The target was the multi-ubiquitin domain-containing protein from Actinomycetes.

Target sequence: MSAIHTSADIDDPSGRHPGEQRTEFVFDVDGTTYEHNHPTITGAEIMAIAGISSSNGLIQILPDGTRKTIAPDETVHLVPGAQFKRRPRFKRG

Starting binder: MSKAERKALVKSILDDIIKKGVKAGIYDEETAKKVRAVADAAGDDEEFEKALEKLIEKNKNDSRFVTQGEWLLEDVREELAKQ

The predicted pose of the binder on its target:
């Protein structure tokens, strides 16, 4: 087993293979676009990717403008235009 | 502050949180209704917090209710701490 062949194929910085298709799913959090390599994602994963504390929470903005809570363990399908925001914190007054 | 006064305080804080939170899409109407009922039944702020914690545990299989309930409890606690 030659380390030369292994380094030439395995160490390729691109990491891609001819004919490989990476299925990239995009979503927006607070105006920033992120990529995901699976058609579903959990609320906890979204928050981790976006740097949102899990205690802050997450809401989804649907295409019709309605808003809904996304629980940390909730599975979300990344359809085109998936848009989220951190939970706005309560401010009295 | 008497128990009755602390109950009135919790209900005032909760009303403000719910009005703003439902409008902002943070809380759904069903959650808001259930939590208002807890505040109506509780005798003061300590009873409210305990009762809401129990309601959250009772509904542990409803992830959205648990999530919204915990946020609402946090917001109420933060406002009470300012008093």
């Amino acid at each position: 087993m030659s380390a030369i062949h292994t380094s030439a194929d395995i160490d390729d910085p691109s990491g891609r293979h001819p004919g490989e298709q990476r299925t990239e799913f995009v979503f927006d959090v607070d105006g920033t676009t992120y990529e995901h390599n699976h058609p579903t994602i959990t609320g906890a994963e979204i928050m981790a990717i976006a740097g949102i504390s899990s205690s802050n929470g997450l809401i989804q903005i649907l295409p019709d403008g309605t808003r809904k809570t996304i629980a940390p363990d909730e599975t979300v399908h990344l359809v085109p235009g998936a848009q989220f925001k951190r939970r706005p914190r309560f401010k009295r007054g | 502050m008497s128990k009755a006064e602390r109950k009135a305080l919790v209900k005032s804080i909760l009303d403000d949180i719910i009005k703003k939170g439902v409008k902002a899409g943070i809380y759904d109407e069903e959650t808001a209704k259930k939590v208002r009922a807890v505040a109506d039944a509780a005798g003061d702020d300590e009873e409210f917090e305990k009762a809401l914690e129990k309601l959250i545990e009772k509904n542990k299989n409803d992830s959205r209710f648990v999530t919204q309930g915990e946020w609402l409890l946090e917001d109420v606690r933060e406002e009470l701490a300012k008093q």

Every structure and effect on binding described here came from computation rather than experiment.

## Candidate 1: K33R/E79D

K33R/E79D likely made a better binder than the starting design. Position 33, in helix 2, had no steady target contact as lysine or arginine. In helix 4, Glu79 had rested against target Phe90 and Arg92, whereas the shorter Asp79 hydrogen-bonded to the Arg92 backbone. Binder Ile13, Ala24 and Ile26 gained packing contacts, although Asp16 lost its salt bridge to target Arg92. Position 79 seemed the likelier contributor, but the pair could not establish this. Both mutations were carried forward.

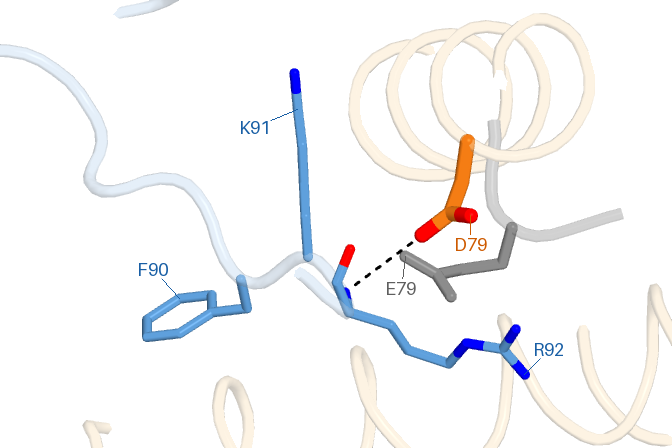
E79D near target Phe90, Lys91 and Arg92, with the old side chain gray, the new one orange and target residues blue. These views use one predicted model apiece and draw its polar contacts as dashes; the description keeps to bonds found in a majority of the models.

## Candidate 2: D16E

With D16E, predicted affinity increased relative to the best design so far. This helix 1 residue lay against target Arg92 in both forms, but binder Tyr27 now packed against target Phe90, and Asp79 formed a salt bridge with Arg92. The extra methylene may have let neighboring side chains settle more favorably while preserving the negative charge. D16E was kept.

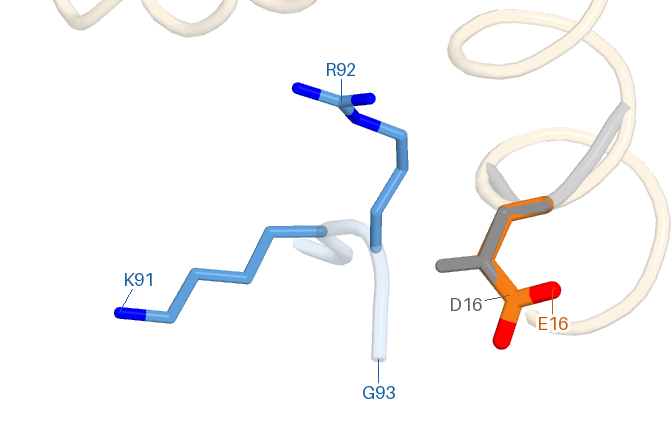
D16E beside target Lys91, Arg92 and Gly93.

## Candidate 3: R64E

The predicted consequence of R64E was greatly weakened binding. Arg64, in helix 4, had only grazed target Thr69. Glu64 hydrogen-bonded to it, but binder Tyr27 lost its hydrogen bond to target Arg87. The charge reversal may also have mattered, since Arg64 had paired with target Glu74 in the starting model. The mutation was dropped.

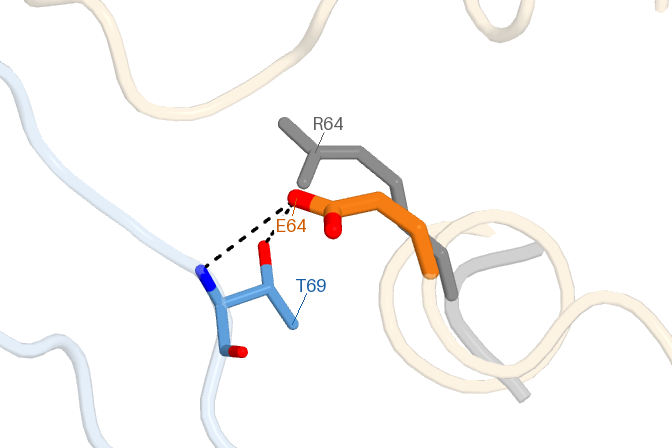
R64E beside target Thr69.

## Candidate 4: I26T/Q83D

For I26T/Q83D, computed affinity worsened sharply. The binder's loop residue Ile26 had nestled among target Ile59, Arg67, Arg87, Pro88 and Phe90; the smaller, more polar threonine reached only Ile59 and Arg87. At the binder's C-terminus, Asp83 lost the hydrogen bond from Gln83 to target Arg92. Either loss could have contributed, and neither mutation was kept.

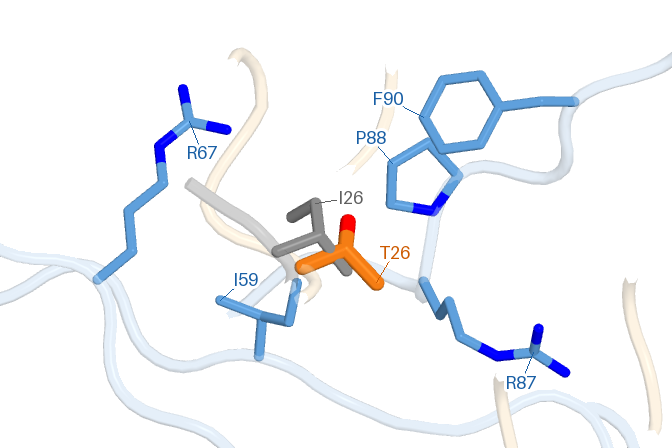
I26T among target Ile59, Arg67, Arg87, Pro88 and Phe90.

## Candidate 5: K20L/E78S

By the model's reckoning, K20L/E78S was a much weaker binder than the best design so far. Lys20, in helix 1, had packed against target Phe90 and hydrogen-bonded to the Lys91 backbone, a dual role suited to its long hydrocarbon stem and amino tip. Glu78, in helix 4, had formed a salt bridge with target Arg89. Neither replacement held a steady contact, and the pair was discarded.

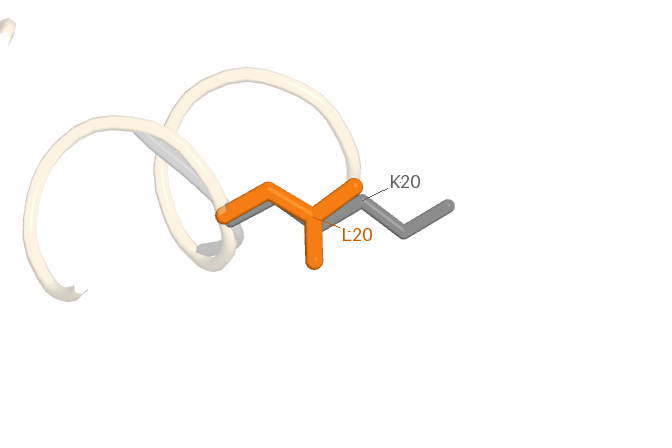
K20L, with the old binder laid onto the new pose and no target residue close enough to draw.

## Candidate 6: E16R/Y27W

Following E16R/Y27W, the target was expected to be bound far less well. Glu16 had lain against target Arg92, while Tyr27, in the loop, had hydrogen-bonded to target Arg87 and packed against Phe90. The variant had no reliable binding arrangement, so its contacts could not be read. Repulsion between two arginines and a poor fit of the bulkier tryptophan were both plausible causes. Both mutations were dropped.

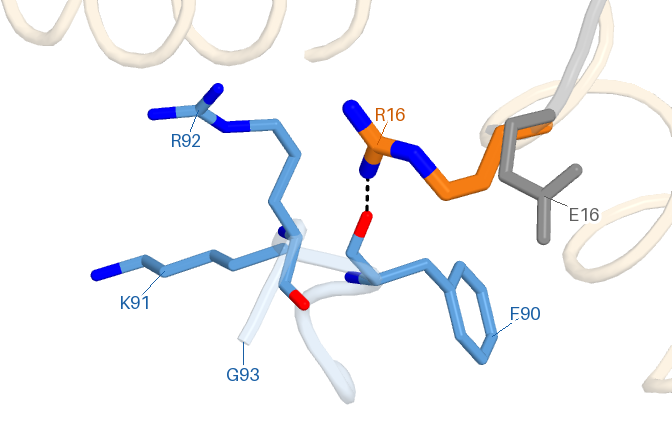
E16R with target Phe90, Lys91, Arg92 and Gly93.

## Candidate 7: D79E

D79E likely made a poorer binder than the best design so far. Restoring glutamate exchanged the salt bridge to target Arg92 for packing against Phe90 and Arg92. Binder Glu16 gained a salt bridge to Arg92, but Ile13 lost contact with that residue, and Ala24 and Ile26 with Phe90. This lone reversal supported a role for Asp79 in the first candidate's gain, perhaps because a shorter acid left room for nonpolar packing. Asp79 stayed.

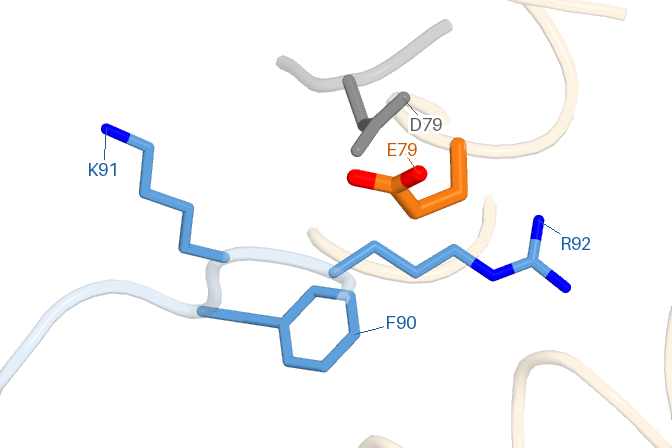
D79E near target Phe90, Lys91 and Arg92.

## Candidate 8: E16W/Q68E

With E16W/Q68E, predicted affinity decreased. Trp16 spread across target Phe90, Lys91 and Arg92, where glutamate had touched only Arg92. Glu68, in helix 4, kept glutamine's hydrogen bond to target Thr69 and added packing. However, binder Lys20 lost its hydrogen bond to the target Lys91 backbone. The broader contact may not have repaid that loss or the removal of an acid near Arg92. Neither mutation was retained.

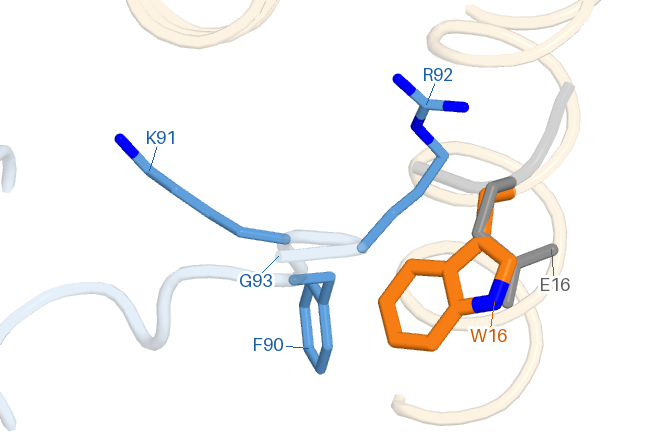
E16W beside target Phe90, Lys91, Arg92 and Gly93.

## Candidate 9: I26Q

The modelled consequence of I26Q was severely weakened binding. Gln26 still touched target Arg87 and Phe90 and made hydrogen bonds involving Thr69 and Pro88, but no longer packed against Ile59, Arg67 or Pro88. Neighboring binder Tyr27 lost its contacts with Arg87 and Phe90. Polar bonds apparently could not replace a branched hydrophobic side chain here, and Ile26 stayed.

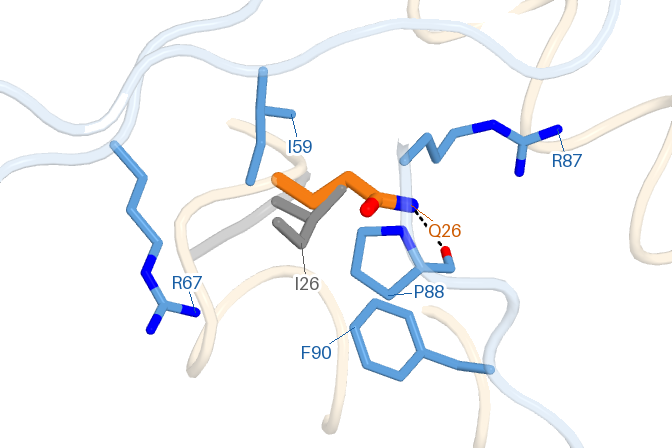
I26Q among target Ile59, Arg67, Arg87, Pro88 and Phe90.

## Candidate 10: L9D/Y27W

For L9D/Y27W, computed affinity fell steeply, and the complex could not be modelled with confidence. Leu9 had only brushed target Arg92, so aspartate may instead have disturbed the packing of helix 1. Tryptophan again removed the Tyr27 hydroxyl, a possible partner for target Arg87. The effects could not be separated, and the pair was dropped.

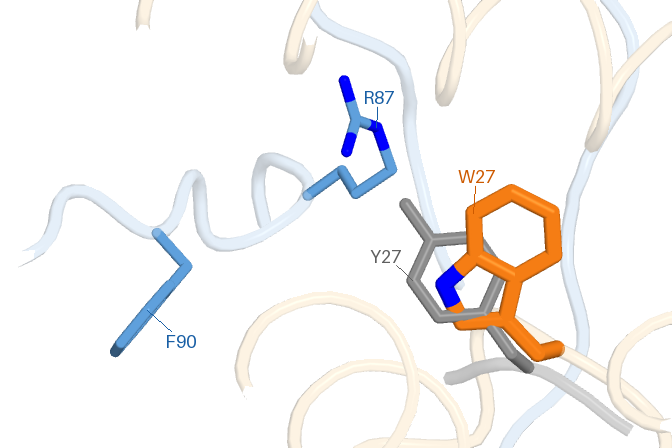
Y27W with target Arg87 and Phe90.

## Candidate 11: G21R/E74Y

The model judged G21R/E74Y a far weaker binder and found no dependable placement for it. Gly21, in helix 1, had lightly touched target Phe90, and binder Glu74, in helix 4, had skimmed target Ser55 and Arg89. Arginine may have crowded a space suited to glycine, while tyrosine removed a negative charge near Arg89. Neither was kept.

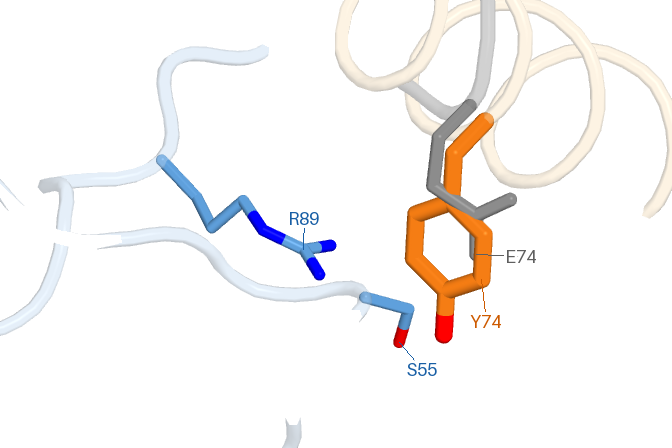
E74Y near target Ser55 and Arg89, with the variant laid onto the earlier design's pose.

## Candidate 12: S12M/D75P

Following S12M/D75P, binding was expected to be much poorer, with no trustworthy model of the complex. Ser12, in helix 1, had made only marginal contact with target Arg92, but Asp75 had formed salt bridges with both target Arg87 and Arg89. Proline removed that charge and probably distorted helix 4, although a contribution from methionine could not be excluded. Both were discarded.

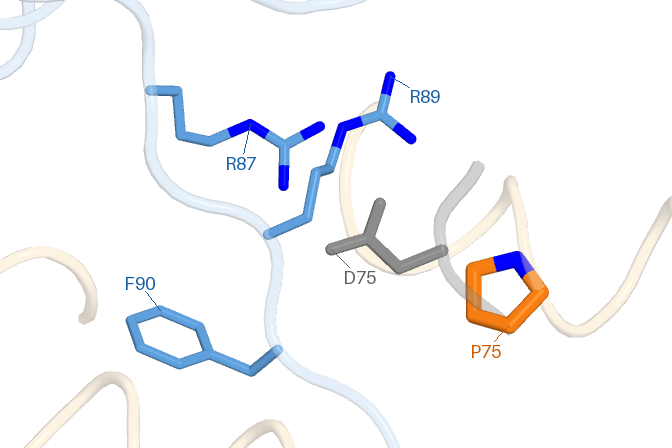
D75P near target Arg87, Arg89 and Phe90, with the variant laid onto the earlier design's pose.

## Candidate 13: I26G

I26G likely made a far poorer binder, and its position on the target was uncertain. Glycine removed the entire side chain that had fitted among target Ile59, Arg67, Arg87, Pro88 and Phe90. Together with the threonine and glutamine variants, this suggested that the site needed hydrophobic bulk. Ile26 was retained.

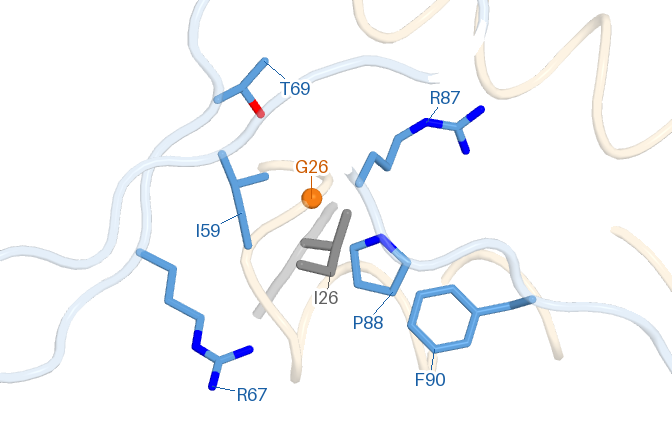
I26G with target Ile59, Arg67, Thr69, Arg87, Pro88 and Phe90.

## Candidate 14: L9I/I17M

With L9I/I17M, predicted affinity decreased greatly. Both helix 1 replacements kept the old contacts: Ile9 grazed target Arg92, and Met17 packed against target Phe90. Binder Tyr27 lost contact with Phe90, while the Ala24 backbone gained a hydrogen bond to target Arg67. These modest shifts did not explain so large a decline. The pair was dropped.

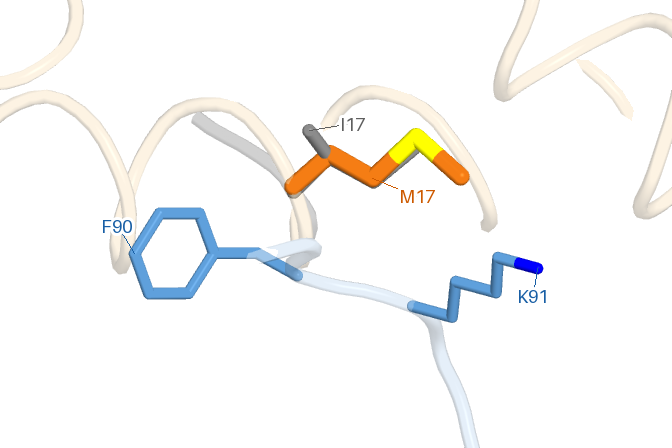
I17M beside target Phe90 and Lys91.

## Candidate 15: G21K/Y27W

The predicted consequence of G21K/Y27W was drastically weakened binding, without a credible bound structure. Lysine added bulk where Gly21 had just reached target Phe90, and tryptophan replaced the tyrosine that engaged target Arg87 and Phe90. All three candidates with Y27W had behaved this way, which cast suspicion on it, but it was never tested alone. Neither mutation was kept.

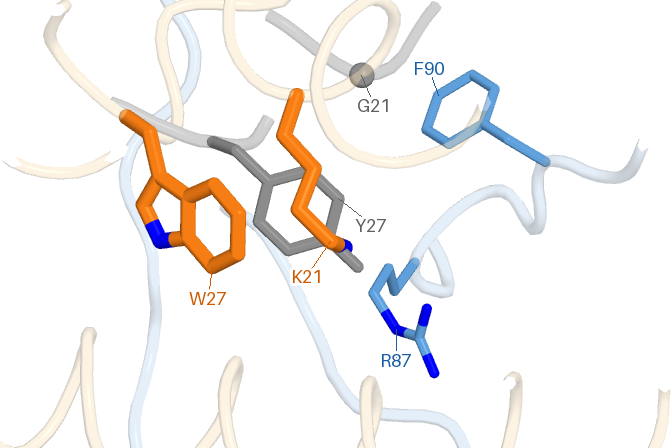
G21K/Y27W near target Arg87 and Phe90, with the variant laid onto the earlier design's pose.

## Candidate 16: D28S/E70K

For D28S/E70K, computed affinity improved over the best design so far. Neither position 28, in the loop, nor position 70, in helix 4, touched the target steadily before or after, so contacts did not explain the gain. An indirect effect on the binder's conformation or charge distribution was possible. Both mutations were carried forward.

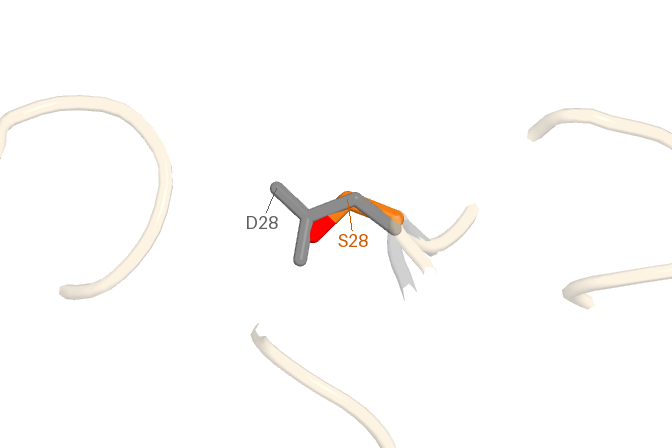
D28S, with no target residue close enough to draw.

## The final design and the target's preferences

Candidate 16 was the best overall. It carried D16E/D28S/K33R/E70K/E79D, had a confidently modelled interface, and was predicted to bind far better than the starting design.

Final binder: MSKAERKALVKSILDEIIKKGVKAGIYSEETARKVRAVADAAGDDEEFEKALEKLIEKNKNDSRFVTQGKWLLEDVREDLAKQ

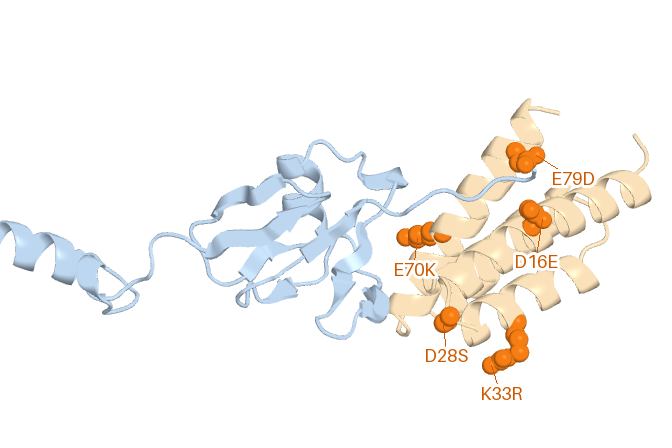
The whole final complex, with the target pale blue, the binder pale orange and side chains that differ from the start shown as orange spheres.

The predictions favored a hydrophobic core of contacts flanked by acidic side chains. Binder position 26 needed a branched nonpolar residue, with isoleucine fitting between target Ile59 and Phe90. Binder Ile17, Lys20, Ala24 and Tyr27 also surrounded Phe90, and Lys20 bonded to the target Lys91 backbone. On helix 4, Trp71 covered target Gly57 to Ile59, Thr69 and Arg87, though it was never varied, and Gln68 hydrogen-bonded to Thr69.

The target's Arg87, Arg89 and Arg92 were met by binder Glu74, Asp75, Glu78 and Asp79. Length mattered as well as charge: near Arg92, the models preferred aspartate at binder position 79 and glutamate at 16.

The clearest changes to avoid were glycine or a polar residue at binder position 26 and glutamate at 64. On the weaker evidence of paired mutations, the predictions also favored keeping Leu9, Ile17, Lys20 and Gly21, avoiding tryptophan at 27, and leaving the target-facing acids of helix 4 in place.